# Antibody Fv design against a Streptomycetaceae DUF4913 domain-containing protein

Target sequence: MEEVLAVHRLLAQWAGFVAGVEDGYCWCAPEYHNDMACRDGLAEVWSALPAEPAAALRPVLDRWDARFRAATVPWPGHEEDVRWWRGRIPRLLEAEPGEPLSRGWPHGWDMMPFPRPDGVRVER

Starting Fv, numbered sequentially along each chain: VH: QVQLVQSEAEVKKPGSSVKVSCKASGGRVKNYDASWVRQAPGQGLEWMGGILAEVGTTNYAQKFQGRVTITADKSTSTAYMELSSLRSEDTAVYYCARIPQVGLVFENIKFAYWGQGTLVTVSS VL: DIQMTQSPSSLSASVGDRVTITCRASQSISNYLNWYQQKPGKAPKLLIYAAGYSRSGVPSRFSGSGSGTDFTLTISSLQPEDFATYYCQQSYSSPLTFGQGTKVEIK

Modelled complex:
């Protein structure tokens, strides 16, 4: 019972985060990684769900996971994490008009250890 | 860029109600989550409440519970705040502040976008 | 409710001064602390979020630090355009609350 309520809350957080990423992510890279903690929590609690709730909720999780995959691209060289979502970068980053870019990155992403990949777009 | 435009200043009598609008335009704002923050003359900022427009969930500061109603219209990208039973101490500038990401609860809220403010004057 | 207490309530400083504003939460709020600048007649502007990350377009002289209950906004070399009122805001839990504000004035 408590696990079902926890999963509902974490799914709502995941859905909200994914929708935000689809719209153009506007916070720094460290905050992006902090925002993914809800999906870590989902993976940790999921195995404790009773079979019936798990079967009912799986399609919801799969839909939001698919939306996240579509809204992101692979992180170069970070695909070894069992938490596959942590190896993903938003396809769309929001920047202020006239903002200077550093190796293609907008403000708050310039600490990335590689130039902005072609699959990542910056909107001004 | 996202722009938030609020309705014009109003003069109201004690005991009446006011409804302030906040229309989002420009940019990539798809999430209609909104908060309302007021500021009495010479005073600080006070959060009144907000709406998670995707799910219709509202949350109000207890001080305003029962007097404030916050709504959103997705089709026009407009949020509304209605305050009833007005008193002279409700004289303030009312700001709309919007959140670029959808969430289930009002946690980790960063008010990135602000309307111009609407002065509501309550006098007899 | 989480009370946010700013110190000082006002200060006078000269152009070029280092200015420090503190914000104390009545309970731990982790790093869920934002700083806003507000000039007379204008809406607040988000400067710093998550205690220490600056918003795009914010001059590098603005920095934030702290976690838990004690937070600091620092302006390393005050400029004429920095005379304003500054607010901290916790986003850890509802109701969202602001500090009472710190007015920074020209000496």
């Amino acid at each position: 019972m408590e696990e079902v309520l926890a999963v509902h809350r974490l799914l709502a957080q995941w859905a909200g985060f994914v929708a935000g990423v689809e719209d153009g992510y506007c916070w720094c890279a460290p905050e992006y990684h902090n925002d993914m903690a809800c999906r870590d929590g989902l993976a940790e609690v999921w195995s404790a769900l009773p079979a019936e709730p798990a079967a009912a909720l799986r399609p919801v999780l799969d839909r939001w996971d698919a939306r996240f995959r579509a809204a992101t691209v692979p992180w170069p060289g970070h695909e070894e994490d069992v938490r596959w979502w942590r190896g993903r970068i938003p396809r769309l980053l929001e920047a202020e008009p006239g903002e200077p870019l550093s190796r293609g990155w907008p403000h708050g992403w310039d600490m990335m250890p590689f130039p902005r990949p072609d699959g990542v777009r910056v909107e001004r | 860029q996202v722009q938030l435009v609020q309705s014009e200043a109003e003069v109201k009598k004690p005991g009446s109600s006011v409804k302030v609008s906040c229309k989002a335009s420009g940019g990539r704002v798809k999430n209609y989550d909104a908060s309302w923050v007021r500021q009495a003359p010479g005073q600080g900022l006070e959060w009144m409440g907000g709406i998670l427009a995707e799910v219709g969930t509202t949350n109000y500061a207890q001080k305003f519970q029962g007097r404030v109603t916050i709504t959103a219209d997705k089709s026009t990208s407009t949020a509304y705040m209605e305050l009833s039973s007005l008193r002279s101490e409700d004289t303030a500038v009312y700001y709309c502040a919007r959140i670029p990401q959808v969430g289930l609860v009002f946690e980790n809220i960063k008010f990135a976008y602000w309307g111009q403010g609407t002065l509501v004057t309550v006098s007899s | 409710d989480i009370q946010m207490t700013q110190s000082p309530s006002s200060l006078s400083a000269s152009v070029g001064d280092r200015v420090t504003i503190t914000c104390r939460a009545s309970q731990s709020i982790s790093n869920y602390l934002n700083w806003y600048q507000q000039k007379p007649g204008k809406a607040p502007k988000l400067l710093i979020y998550a205690a220490g990350y600056s918003r795009s377009g914010v001059p590098s002289r603005f920095s934030g630090s702290g976690s838990g209950t004690d937070f600091t906004l620092t302006i390393s070399s005050l400029q004429p355009e920095d005379f304003a009122t500054y607010y901290c805001q916790q986003s850890y839990s509802s109701p969202l609350t602001f500090g009472q504000g710190t007015k920074v004035e020209i000496k």

Every structure and binding outcome here is a computational prediction, not a measurement.

## 1. Heavy V102S/light S56Y

Heavy Val102, in CDR-H3, grazes target Gly16. Light Ser56, in CDR-L2, hydrogen-bonds to target Glu99 and rests against His107. Placed in the starting design, the pair favorably shifts predicted binding and becomes the template for further mutations.

Heavy Ser102 still only grazes target Gly16, while light Tyr56 spreads across target Glu96, Glu99, Pro100 and His107. The ring's broader coverage probably outweighs the lost hydrogen bond, though either mutation may contribute.

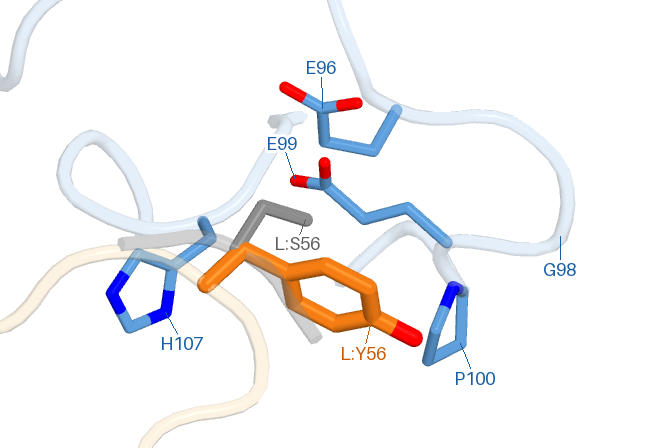
Light S56Y, with the old side chain gray, the new one orange, and target Glu96, Glu99, Pro100 and His107 blue. Each close-up shows one of several predicted models, with close polar atoms joined by dashes; the discussion ignores those that don't recur across predictions.

## 2. Heavy Q101H/light Y53L

Heavy Gln101 lightly contacts target Gly20 and Asp23, and light Tyr53 lies against target Cys28 and Pro30. Adding these mutations should make binding tighter, and both join the template.

Heavy His101 packs against target Gly20 and Trp27, hydrogen-bonding to the latter. Light Leu53 keeps the tyrosine's contacts and adds target Glu31. Both plausibly fit more closely, so the credit cannot be divided.

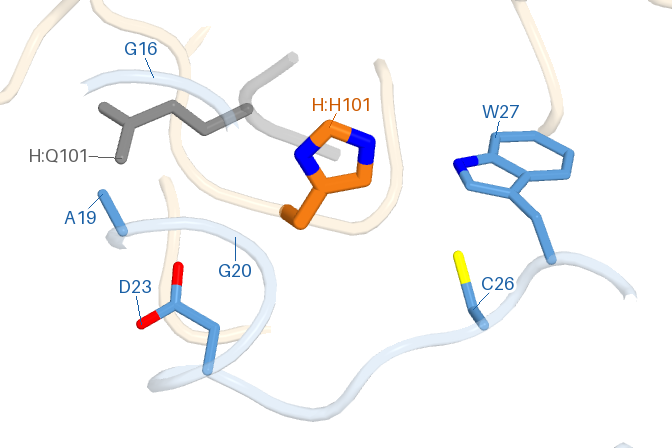
Heavy Q101H beside target Gly20, Asp23 and Trp27.

## 3. Heavy K110V/light R55K

Heavy Lys110 lies against target Trp27 and forms a salt bridge with Glu31. Light Arg55 pairs with target Glu96. Versus the template, this variant is predicted to bind far more weakly and is dropped.

Heavy Val110 retains only target Trp27. Light Lys55, although still positive, turns to target Trp27 and the Cys26 backbone. Losing two salt bridges to this acidic surface is the likely cost, along with heavy Ser102's hydrogen bonds to target Asp23, present in the template.

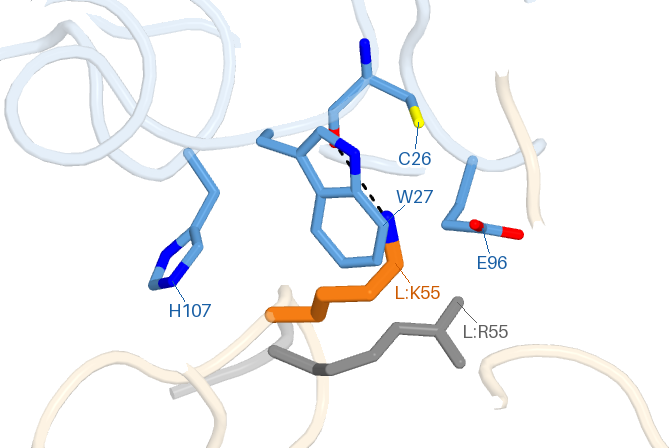
Light R55K with target Cys26, Trp27 and Glu96.

## 4. Heavy L104V/light Y56D

Heavy Leu104 nestles against target Ala15, Gly16 and Trp64, while light Tyr56 covers the target loop around Pro100. Judged against the template, the pair confers greatly diminished predicted binding and is discarded.

Neither new residue holds a steady contact, and the pose shifts. Valine may be too short to reach, while aspartate replaces a broad ring with a negative charge that target Glu96 and Glu99 could repel.

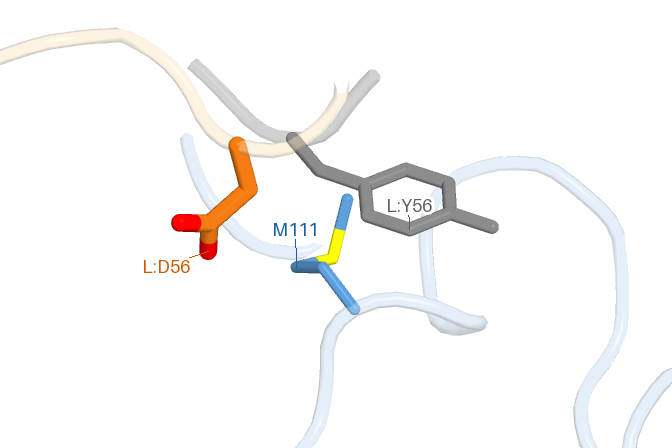
Light Y56D with target Met111, the old binder overlaid on the new pose.

## 5. Heavy L104V/light Y49G

The mutation of heavy Leu104 recurs, now with one at light Tyr49, a framework residue that contacts target Trp27, Cys28 and Glu31 and hydrogen-bonds to the Cys28 backbone. Modelled target engagement is sharply reduced, so the template stands.

In a shifted pose, heavy Val104 merely brushes target Gln13, and light Gly49 brushes Glu31. Shrinking both side chains probably removes support at two separate patches.

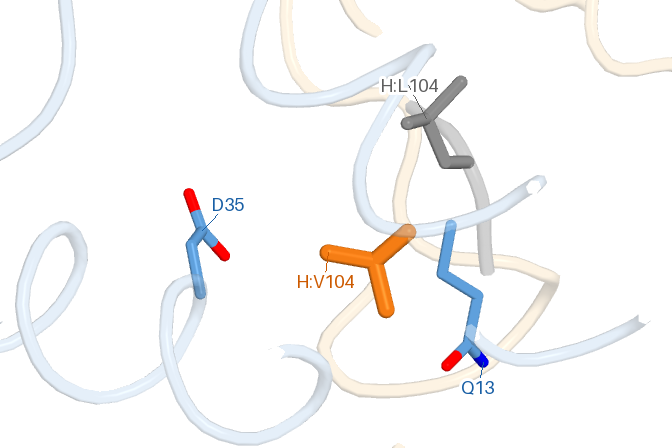
Heavy L104V with target Gln13 and Asp35, the old binder overlaid on the new pose.

## 6. Heavy N108H/heavy K110A

Heavy Asn108 hydrogen-bonds to target Glu31 and Asp35, near heavy Lys110's salt bridge. The result is a much worse predicted binder, which is set aside.

No reliable pose emerges, so the new contacts are unknown. Alanine cannot pair with a carboxylate, and histidine may not reproduce asparagine's hydrogen-bond geometry.

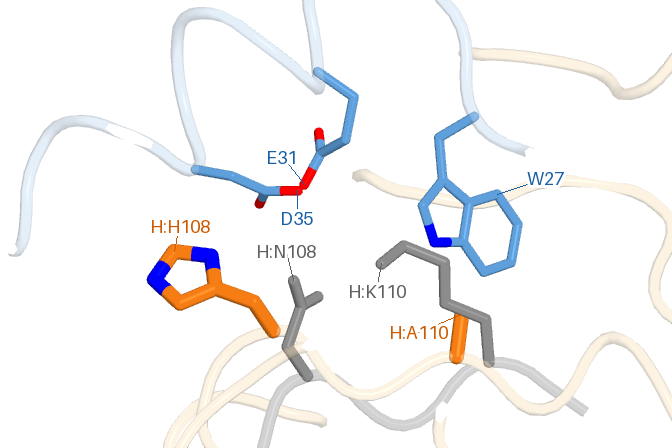
Heavy N108H/heavy K110A with target Trp27, Glu31 and Asp35.

## 7. Heavy N31T/light Y49F

Heavy Asn31, in CDR-H1, has no stable target contact. Light Tyr49 offers both a ring and a hydroxyl around target Cys28. Placed in the template, these mutations leave predicted binding about where it was, and neither is adopted.

Heavy Thr31 also makes no steady contact. Light Phe49 loses the backbone hydrogen bond but still packs against target Trp27, Cys28 and Glu31, suggesting that the ring matters more than the hydroxyl.

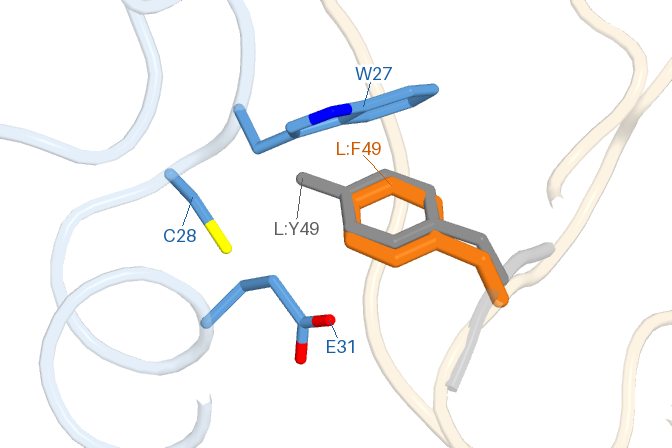
Light Y49F against target Trp27, Cys28 and Glu31.

## 8. Light Y49F/light L53H

Light Tyr49 and light Leu53 both touch target Cys28 and Glu31, with the leucine also on Pro30. Adding this pair should make binding much weaker, so the template is unchanged.

Light Phe49 packs as before, but light His53 misses target Glu31, and heavy His101 and Ser102 each lose a hydrogen bond. Since light Y49F appears tolerated in variant 7, suspicion falls on the histidine, whose flat, polar ring may fit less well than leucine.

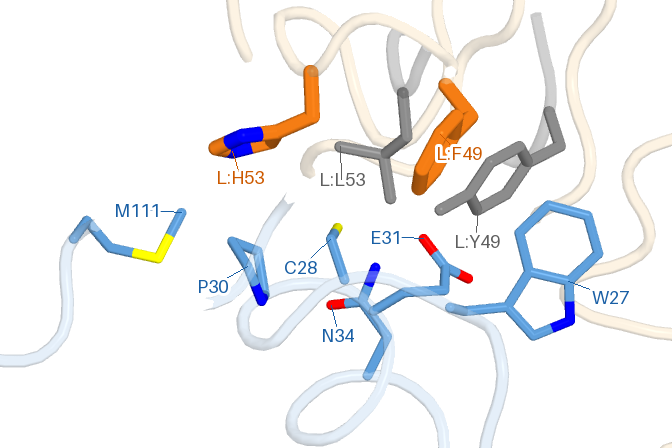
Light Y49F/light L53H with target Trp27, Cys28, Pro30 and Glu31.

## 9. Heavy V105I/heavy I109L

In CDR-H3, heavy Val105 rests on target Ala12, and heavy Ile109 has no steady target contact. Versus the template, predicted binding is stronger, and both mutations are carried forward.

Heavy Ile105 spans target Ala12 and Gln13, so its extra carbon plausibly extends packing along the helix. Heavy Leu109 makes no steady contact, though it could influence the loop's shape.

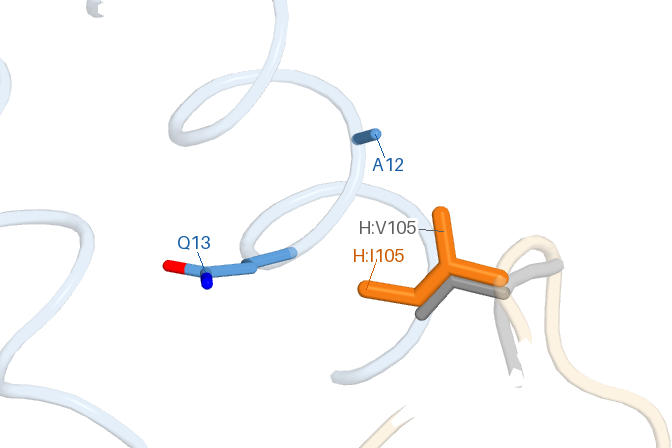
Heavy V105I against target Ala12 and Gln13.

## 10. Heavy A112P/light Y56S

Heavy Ala112 skims target Trp27, and light Tyr56 covers target Glu96, Glu99, Pro100 and His107. Judged against the template, the pair confers diminished predicted binding and is not kept.

Heavy Pro112 packs against target Trp27, while light Ser56 regains its hydrogen bond to target Glu99 but covers less of the loop. That agrees with variant 1, although proline may also distort CDR-H3, where heavy Ser102 and Leu104 lose contacts.

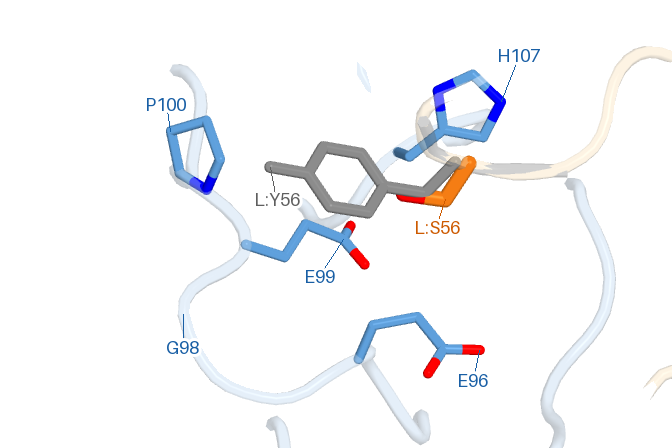
Light Y56S with target Glu96, Glu99, Pro100 and His107.

## 11. Heavy N108Y/light Y49I

Heavy Asn108 now hydrogen-bonds to target Asp35, and light Tyr49 sits against target Trp27, Cys28 and Glu31. Computed engagement falls far below the template's, and the variant is dropped.

The complex has no trustworthy pose. Tyrosine may crowd the asparagine's site, and branched isoleucine may substitute poorly for a flat ring, but contacts cannot confirm either idea.

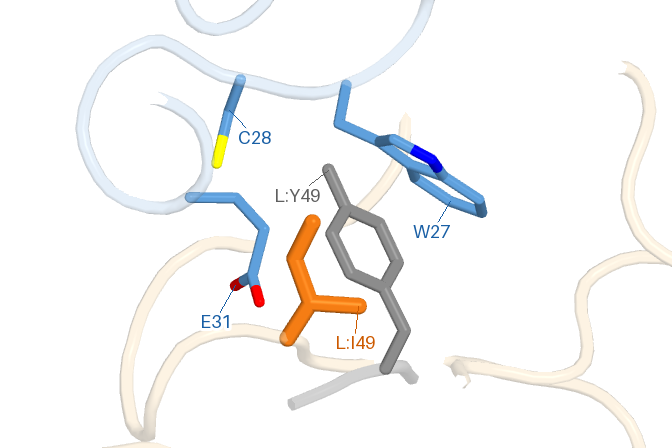
Light Y49I with target Trp27, Cys28 and Glu31.

## 12. Light Y49P/light L53F

Light Tyr49 and light Leu53 together cover target Trp27, Cys28, Pro30 and Glu31. This variant is predicted to be a far worse binder, and the template stays.

Light Pro49 loses target Cys28, including the hydrogen bond. Light Phe53 misses target Glu31, as tyrosine and histidine do there. The poorer fit apparently outweighs a new salt bridge between heavy Lys110 and target Asp35.

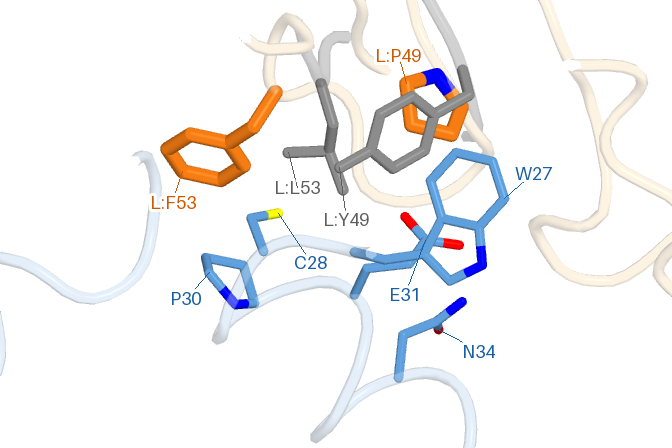
Light Y49P/light L53F with target Trp27, Cys28, Pro30 and Glu31.

## 13. Heavy R28Y/light Y49V

Heavy Arg28, in CDR-H1, forms salt bridges with target Glu94 and Glu123 and hydrogen-bonds to the Asp23 backbone. Light Tyr49 packs around target Cys28. Placed in the template, the mutations shift predicted binding very unfavorably and are discarded.

The pose moves, leaving heavy Tyr28 on target Asp23 alone and light Val49 on Glu31 alone. Both the lost charge and the lost ring probably contribute.

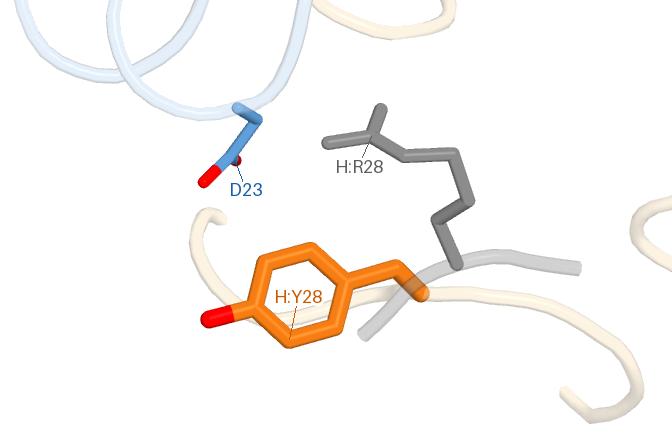
Heavy R28Y with target Asp23, the old binder overlaid on the new pose.

## 14. Heavy S102G/light N31V

Heavy Ser102 hydrogen-bonds through its backbone to target Asp23, and light Asn31, in CDR-L1, grazes target Asn34. Adding these mutations should make binding weaker, so neither is retained.

Heavy Gly102 only brushes target Gly16 and Gly20, and light Val31 has no steady contact. Glycine's flexibility may loosen CDR-H3, which would explain both the missing hydrogen bond and heavy Leu104's loss of target Trp64.

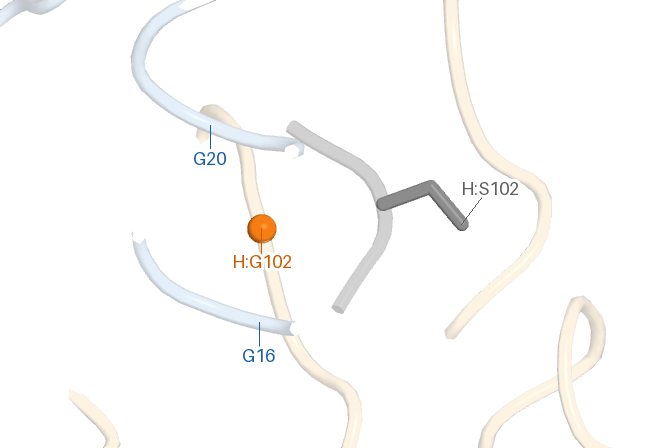
Heavy S102G beside target Gly16 and Gly20.

## 15. Heavy N31Y/heavy K110I

Heavy Asn31 lacks a steady contact, whereas heavy Lys110 engages target Trp27 and Glu31. Versus the template, predicted binding is far weaker, and the variant is dropped.

No dependable pose is found. As with valine and alanine at heavy position 110, the missing positive charge is a likely cause, although the added tyrosine could also interfere.

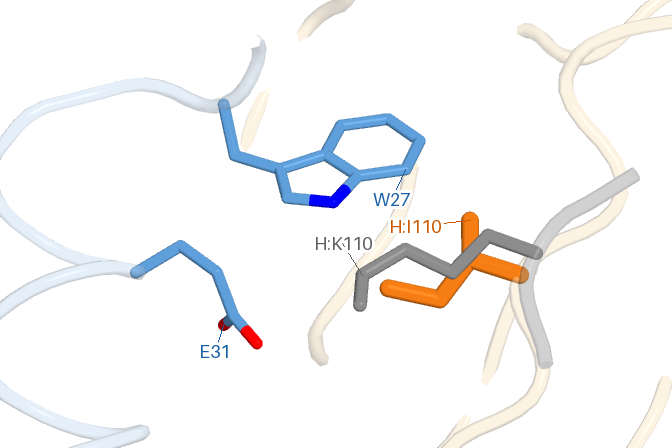
Heavy K110I with target Trp27 and Glu31.

## The best design and what the target wants

Variant 9 is best overall, with a confidently modelled interface and far better predicted binding than the start. It carries heavy Q101H/V102S/V105I/I109L and light Y53L/S56Y.

Final sequence: VH: QVQLVQSEAEVKKPGSSVKVSCKASGGRVKNYDASWVRQAPGQGLEWMGGILAEVGTTNYAQKFQGRVTITADKSTSTAYMELSSLRSEDTAVYYCARIPHSGLIFENLKFAYWGQGTLVTVSS VL: DIQMTQSPSSLSASVGDRVTITCRASQSISNYLNWYQQKPGKAPKLLIYAAGLSRYGVPSRFSGSGSGTDFTLTISSLQPEDFATYYCQQSYSSPLTFGQGTKVEIK

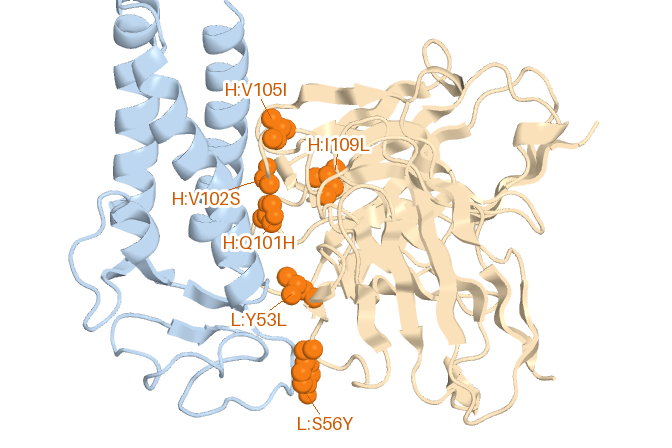
The final complex, with the target pale blue, the binder pale orange, and side chains that differ from the start as orange spheres.

The predictions favor positive side chains facing the target's glutamates: heavy Arg28 at Glu94 and Glu123, heavy Lys110 at Glu31, and light Arg55 at Glu96. Heavy Glu107, never varied, pairs with target Arg9.

They also favor close packing. Around target Trp27 to Glu31, that means an aromatic ring at light position 49 and leucine at light 53, while the target's Pro100 loop suits light Tyr56. Along the target helix from Ala12 to Asp23, aliphatic heavy Leu104 and Ile105 sit alongside polar heavy His101 and Ser102. Heavy Asn108 supplies a compact hydrogen-bond donor for target Asp35.

Because mutations come in pairs, individual preferences remain inferences. The predictions argue against removing the positive charges, losing the ring at light 49, placing a ring at light 53 or heavy 108, shortening heavy Leu104, putting glycine at heavy 102, or introducing an acid at light 56.